# Mutating a minibinder against a C_GCAxxG_C_C family protein

A methionine lies among charged residues on the helical surface of this target, a C_GCAxxG_C_C family protein from Geovibrionaceae. An 83-residue minibinder is modelled across it. All structures and effects on binding here are computed, not measured.

Target sequence: MPEPLAVKVSIEAVRLFKSGYHCSEAVLLAFEKYTDNEYSDAMKRGMSAFVEGIGGSGCICGALAGGTFVLSTMGGRLSPDESTEKLQDIVKQLHDEFRHEFRSACCRVITKNSSKVFGLGKYKNCTKTVDFVAMRIVDIAIENDWIQEKTPAVK

Starting binder: DDEDIEDALDIYARYLRTPRQRRRFRENRDNPAEYRAALRRRMWEVFREEFGDELDEDQEEYILETIRRQIDEAFDEILDEDD

A model of the two together, with the target as the first chain:
Amino acid sequence: MPEPLAVKVSIEAVRLFKSGYHCSEAVLLAFEKYTDNEYSDAMKRGMSAFVEGIGGSGCICGALAGGTFVLSTMGGRLSPDESTEKLQDIVKQLHDEFRHEFRSACCRVITKNSSKVFGLGKYKNCTKTVDFVAMRIVDIAIENDWIQEKTPAVK
Amino acid sequence: DDEDIEDALDIYARYLRTPRQRRRFRENRDNPAEYRAALRRRMWEVFREEFGDELDEDQEEYILETIRRQIDEAFDEILDEDD
Repeated sequence: MPEPLAVKVSIEAVRLFKSGYHCSEAVLLAFEKYTDNEYSDAMKRGMSAFVEGIGGSGCICGALAGGTFVLSTMGGRLSPDESTEKLQDIVKQLHDEFRHEFRSACCRVITKNSSKVFGLGKYKNCTKTVDFVAMRIVDIAIENDWIQEKTPAVK
Repeated sequence: DDEDIEDALDIYARYLRTPRQRRRFRENRDNPAEYRAALRRRMWEVFREEFGDELDEDQEEYILETIRRQIDEAFDEILDEDD
């Protein structure tokens, strides 16, 4: 039976988000916990600005920003001599899937589209964005052989 | 805590509809009962690892039945799409 790694990462990301981490921070930290990736303090600090969009601006969703960053740490480049075409296709697909699921890449629109939450829709919809992105980046990373579908030893 | 359980079950529902899991359902169309039973056991084991001893007997029964229903629904959706 294959390891349901994507489920484990998504549950952890939602738990971290509910404990006070921003959406972007939660996605990165959950991915680090369940993979062999390690992120520096500078990378972790870099996620903290995506609060309700860029600094509260209402866009781009922090979960989407965090997921994009995580994928980039594995598929990105360090030199203009290298291609980013594969990574660009991957993160564009993540973005397009996100927009299909939530009807927007912007936090302010996503919170307005929730009809099931009376006054709490903003927080509830952010939980859904976190679980969606956390799950999707795990599958993408496995499909690209960037991680194994296997829970590492306890960190 | 009840909200955490529901959030986790929603995650399970999404997981079962991912392209990777939909391919696995299709690959197991000829032996669906064995595959679904094994998947149900594995998903329950993972749920227990995440929530541990915090679950009472009524919650365990609810979770197990929900997982079973989600797997059956996801598999039925694959059969409907292929028809």

Mutations are always in the binder, and target residues are labelled as such. Each variant is made from and compared with the reference, the best design so far, initially the starting binder.

## Y12→E + R20→H

Problem: Suppose Y12→E + R20→H is introduced. What happens to binding?

Solution: It is predicted to weaken greatly, and the variant cannot be placed with confidence. In the reference, Y12 in helix 1 rests on target V7, while R20 in helix 2 forms salt bridges with target D139 and E149. Glutamate suits a hydrophobic contact poorly, and histidine is shorter than arginine and mostly neutral, so either could be responsible.

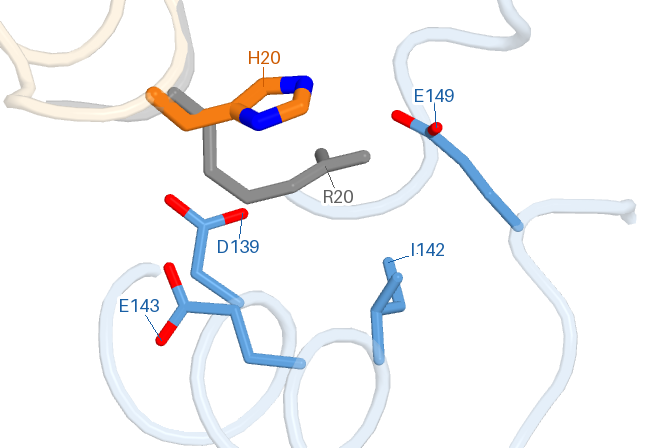
R20→H overlaid on the reference pose near target D139, E143 and E149, with the old side chain gray, the new one orange and target residues blue. In every panel, a dashed line is a polar contact in that particular model; the description keeps to bonds found in a majority of the models.

## D7→E + Y15→E

Problem: How does binding shift, if at all, with D7→E + Y15→E?

Solution: The prediction shifts far downward, leaving no reliable pose. In the reference's helix 1, D7 pairs with target K18, and Y15 covers target P4, A6, V7 and M135. Putting a charge on that nonpolar patch seems the harsher change, though this variant cannot separate the mutations.

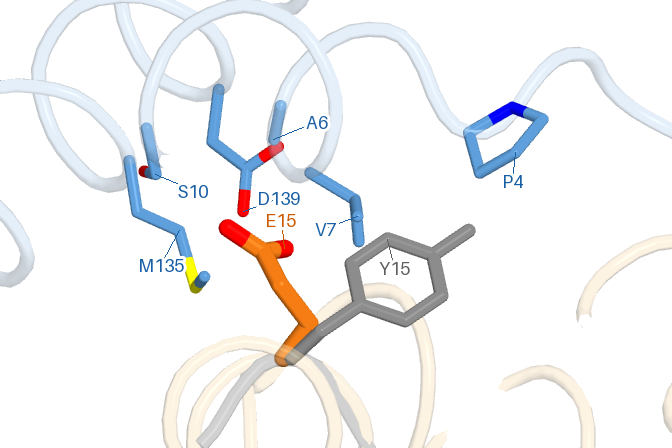
Y15→E overlaid on the reference pose beside target P4, A6, V7 and M135.

## E3→K + D7→N

Problem: Is E3→K + D7→N harmful or helpful?

Solution: Harmful, the prediction says. Binder E3 and D7 pair with target K124 and K18 respectively; K3 finds no lasting partner, and N7 only grazes target K18. The binder's D10 and E50 also lose polar links. Removing negative charge beside these lysines plausibly explains the decline.

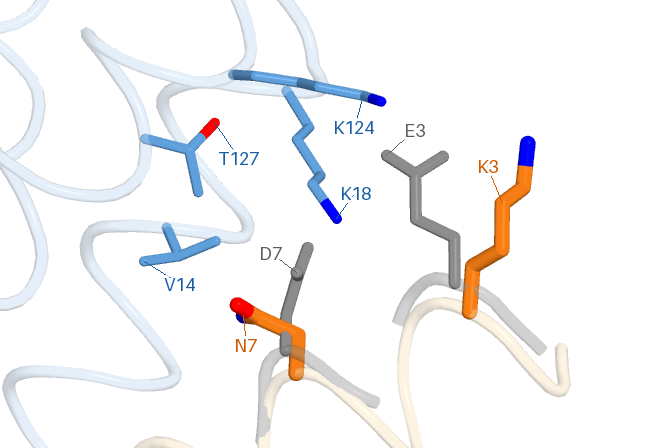
E3→K + D7→N near target K18 and K124.

## V46→I

Problem: Is the target bound less tightly after V46→I?

Solution: No, predicted binding is about equally tight. In helix 3, isoleucine touches target P4 and K8 just as valine does, so its extra carbon seems to add little. Binder E49 and E50 lose polar links without evident cost.

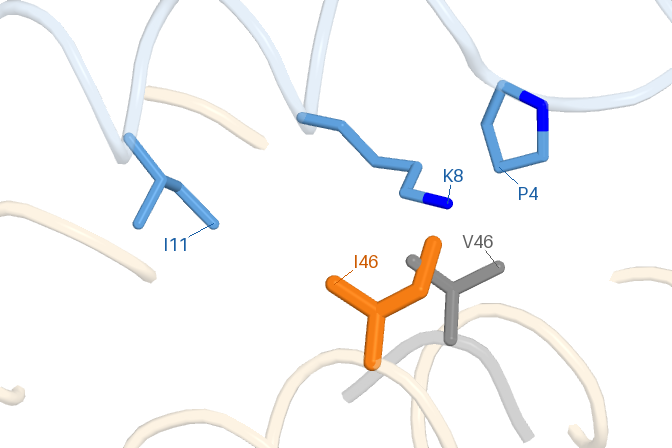
V46→I beside target P4, K8 and I11.

## R24→P

Problem: Is R24→P predicted to improve on the reference?

Solution: No, it is a step backward. R24 in helix 2 lies against target P2 and forms a salt bridge with target E149. Proline keeps neither contact and, lacking a backbone NH, may also strain the helix.

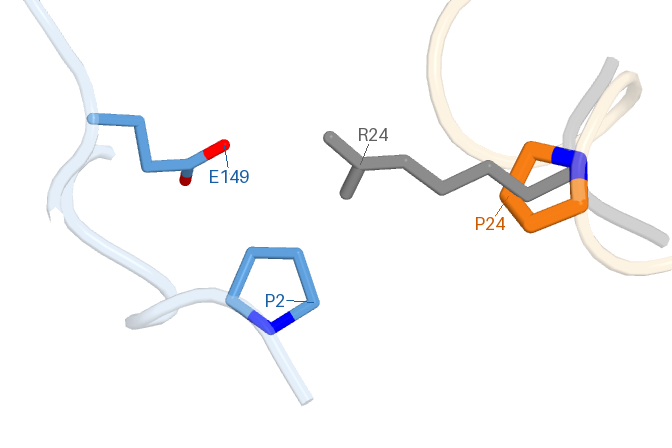
R24→P near target P2 and E149.

## T18→K + R42→K

Problem: What happens if the binder carries T18→K + R42→K?

Solution: Binding is expected to weaken sharply. Loop residue 18 still touches target M135, and residue 42 in helix 3 keeps its salt bridge with target E3. Elsewhere, however, R14 comes away from target M135 and D10 from target K128. These indirect losses may matter, but cannot be assigned to either mutation.

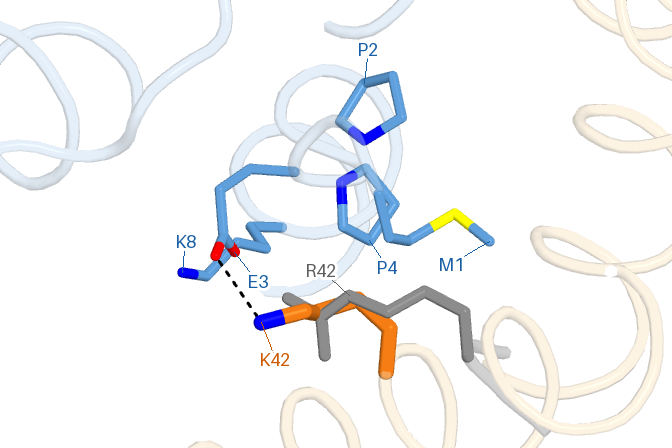
R42→K among target M1, E3, P4 and K8.

## R68→K

Problem: Does R68→K move binding in either direction?

Solution: Predicted binding hardly moves. Neither side chain at this helix 4 position engages the target, and the charge is conserved.

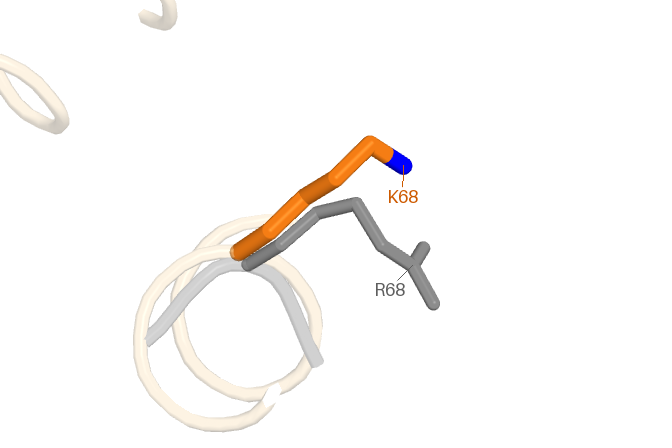
R68→K, with no target residue close enough to draw.

## T18→R

Problem: Does T18→R help or harm?

Solution: It harms predicted binding greatly. Arginine keeps threonine's contact with target M135 and pairs with target D139, but approaches the like charge of target R136. Meanwhile, binder R20 loses its own bridge to target D139, and D10 its bridge to target K128. A long cation here seems to disturb existing pairings, which would also fit the T18→K variant.

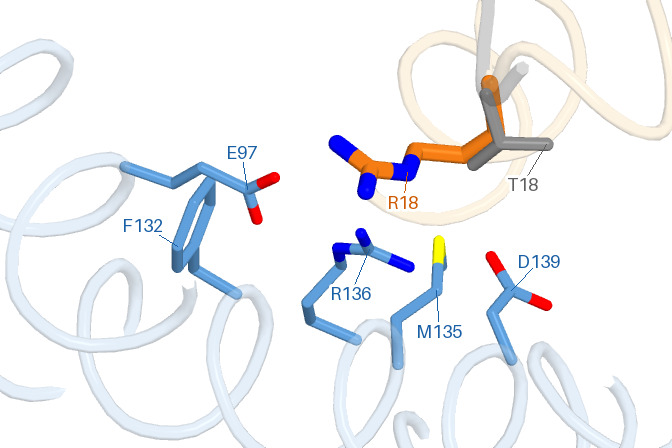
T18→R near target M135, R136 and D139.

## A8→Q + A13→Q

Problem: Does the hold on the target loosen after A8→Q + A13→Q?

Solution: No, it is predicted to tighten, and this variant becomes the reference. In helix 1, Q8 rests on target I11 as alanine does, while residue 13 makes no lasting contact either way. Glutamine offers more surface at position 8, but the contacts do not explain the gain, and neither mutation is tested alone.

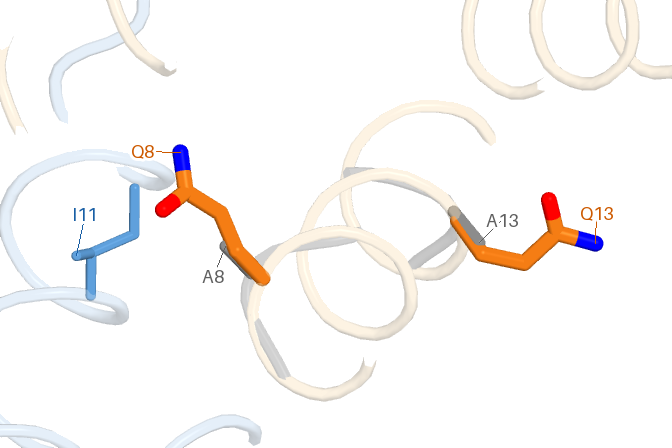
A8→Q + A13→Q, with target I11.

## D4→E

Problem: Is D4→E an advance on the new reference?

Solution: No, a predicted setback. D4, early in helix 1, forms a salt bridge with target K18, whereas E4 has no steady partner. The charge is unchanged, so the extra methylene probably misplaces the carboxylate.

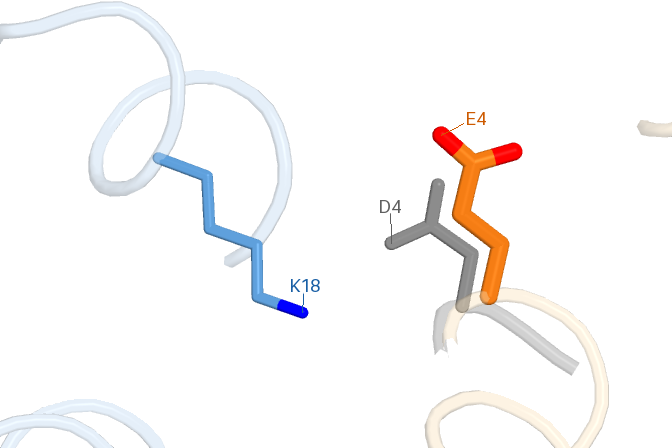
D4→E near target K18.

## R42→E

Problem: Suppose R42→E reverses this charge. How does binding respond?

Solution: Little change is predicted. R42 touches target M1 and P4 and pairs with target E3, but sits near positively charged target K8. Glutamate keeps only the contact with target P4. Lost attraction and relieved repulsion may roughly cancel.

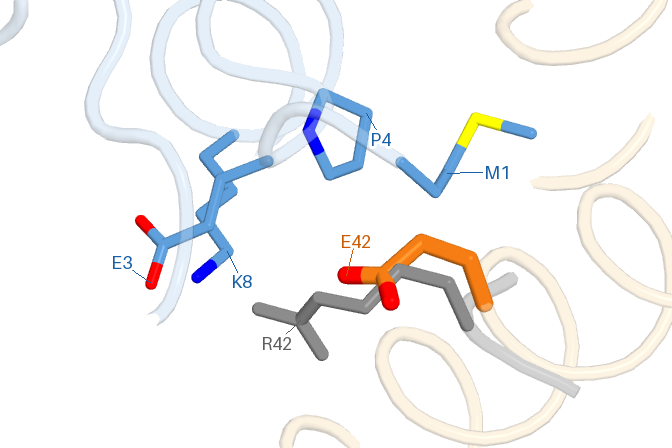
R42→E near target M1, E3, P4 and K8.

## R14→A

Problem: Which way, if any, does R14→A shift binding?

Solution: Steeply downward in the prediction, with no trustworthy pose remaining. From helix 1, R14 bridges to target E101 and D131 and lies against target F132 and M135. Alanine offers neither the charge nor the reach, suggesting that arginine anchors the interface.

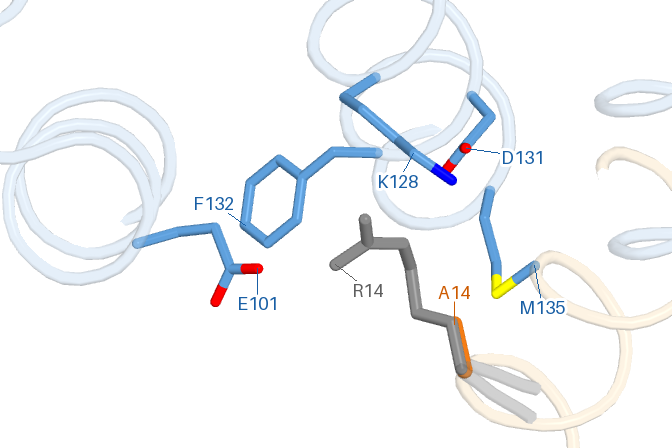
R14→A overlaid on the reference pose by target E101, D131, F132 and M135.

## R42→K

Problem: Is R42→K harmful or helpful on its own?

Solution: Neither, by prediction. Lysine preserves arginine's contacts with target M1 and P4 and its bridge to target E3. This points to T18→K as the likelier culprit in the earlier pair, although the reference has since changed.

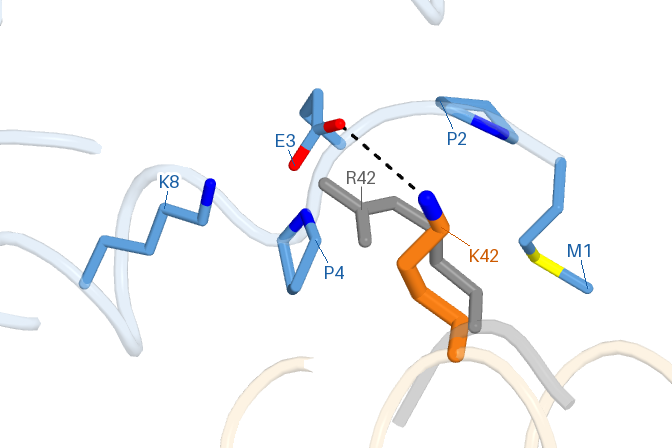
R42→K beside target M1, E3 and P4.

## D7→E + R42→A

Problem: Is binding less tight with D7→E + R42→A?

Solution: Yes, it is predicted to be much less tight. E7 still pairs with target K18, but A42 gives up target M1 and E3, touching only target P4. The pose shifts, pulling binder D10 off target K128 and binder I11 off target V7 and S10. Since R42→E drops the same direct contacts harmlessly, their loss alone is an unlikely explanation.

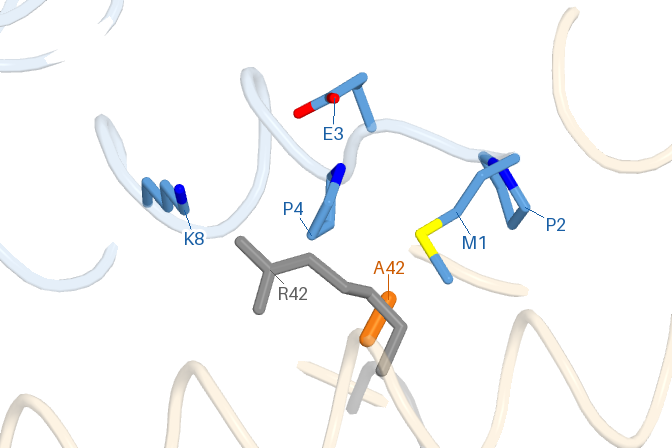
R42→A near target M1, E3 and P4.

## D10→R

Problem: Does D10→R outdo the reference?

Solution: No, they are predicted to be roughly equal. In helix 1, aspartate pairs with target K128; arginine instead lies along that lysine and pairs with target D131. With both charges available nearby, one salt bridge apparently substitutes for the other.

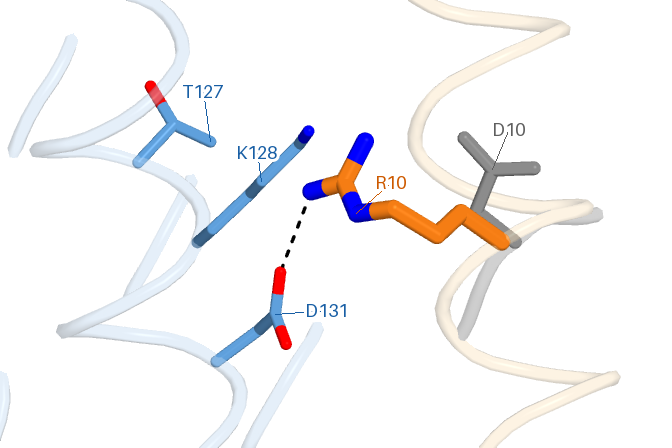
D10→R beside target K128 and D131.

## E50→F

Problem: What follows if E50→F is introduced?

Solution: Binding is predicted to improve, and the variant becomes the reference. In helix 3, E50 touches only target I11. F50 spreads across target K8, I11, E12 and R15, with a backbone hydrogen bond to the last. The ring probably benefits from covering the isoleucine and the carbon stems of its charged neighbors. Binder I11 also trades target V7 for target V14.

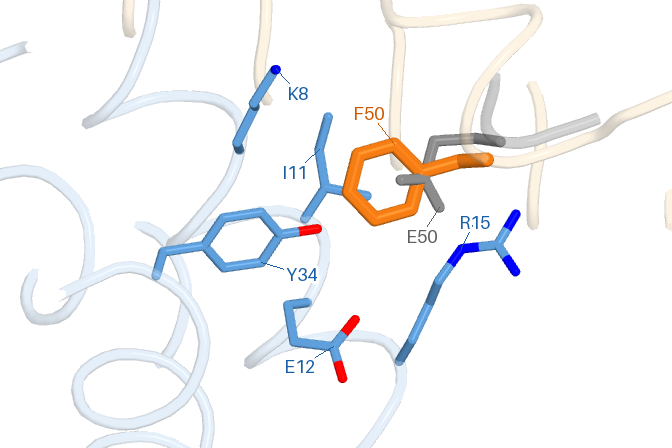
E50→F against target K8, I11, E12 and R15.

## D7→E

Problem: How does binding shift with D7→E alone?

Solution: It shows essentially no predicted shift. D7 now pairs with target K18 and K124; E7 keeps the former and adds contact with target V14, perhaps offsetting the loss. D7→E alone thus seems unlikely to explain the earlier paired declines, though those used other references.

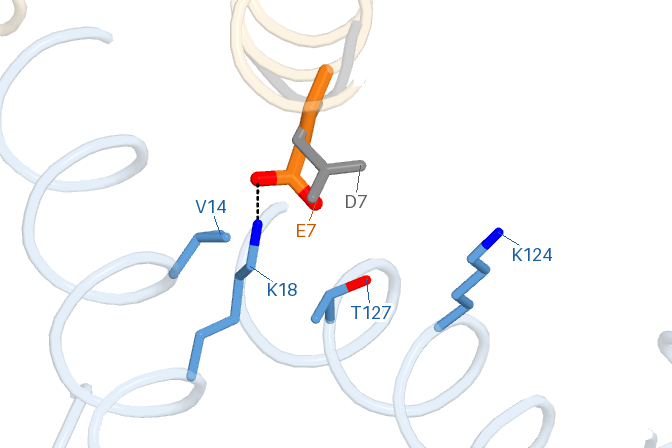
D7→E near target V14, K18 and K124.

## R14→A with F50 present

Problem: Is R14→A harmful or helpful in this reference?

Solution: Harmful, as modelled. Alanine retains contact with target M135 but loses target E101, D131 and F132, and binder D10 parts from target K128. The decline is milder than before and a pose survives, perhaps because F50 supplies another foothold.

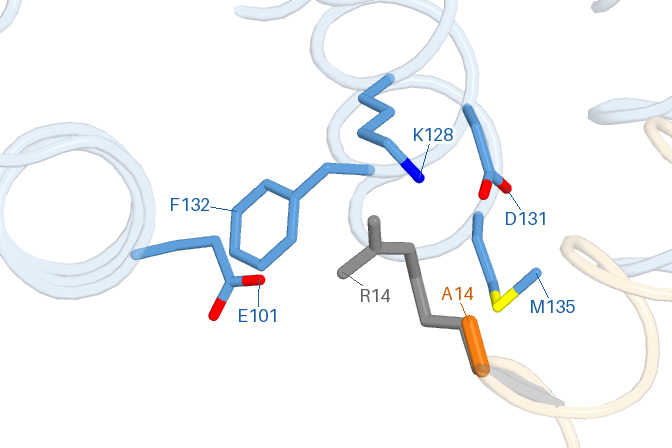
R14→A near target E101, D131, F132 and M135.

## What this target wants

The best design carries A8→Q + A13→Q + E50→F. It is predicted to bind far better than the starting binder, with a confidently modelled interface.

Final binder: DDEDIEDQLDIYQRYLRTPRQRRRFRENRDNPAEYRAALRRRMWEVFREFFGDELDEDQEEYILETIRRQIDEAFDEILDEDD

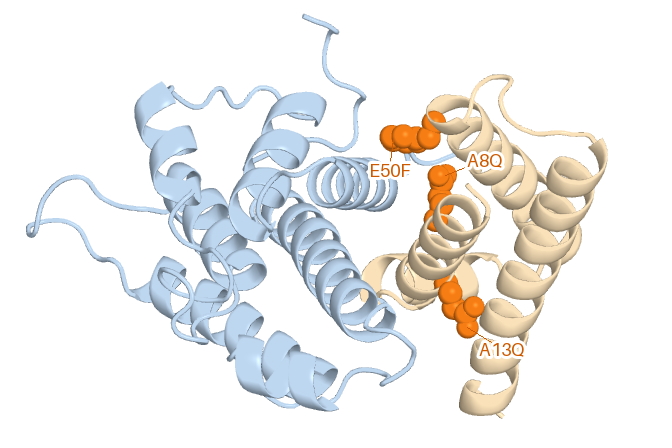
The final complex, with the target pale blue, the binder pale orange and the mutated side chains as orange spheres.

The predictions favor arginine at binder position 14, pairing with target E101 and D131 while covering target F132 and M135. They favor phenylalanine over glutamate at 50, against target I11 and its neighbors, and glutamines at 8 and 13 as a pair. Binder Y12 and Y15 cover the nonpolar patch around target V7 and seem worth keeping, although each is changed only alongside another mutation.

Around this core, the predictions favor complementary charges: aspartate specifically at 4 and either acid at 7 for target K18, and arginines at 20 and 24 for target D139 and E149, with the evidence for 20 again coming from a pair. Positions 10, 42, 46 and 68 tolerate the single mutations tried.

The changes to avoid, by these predictions, are a long cation in place of the small T18, proline at 24, alanine at 14, the combination D7→E + R42→A, and loss of the acids at the start of helix 1.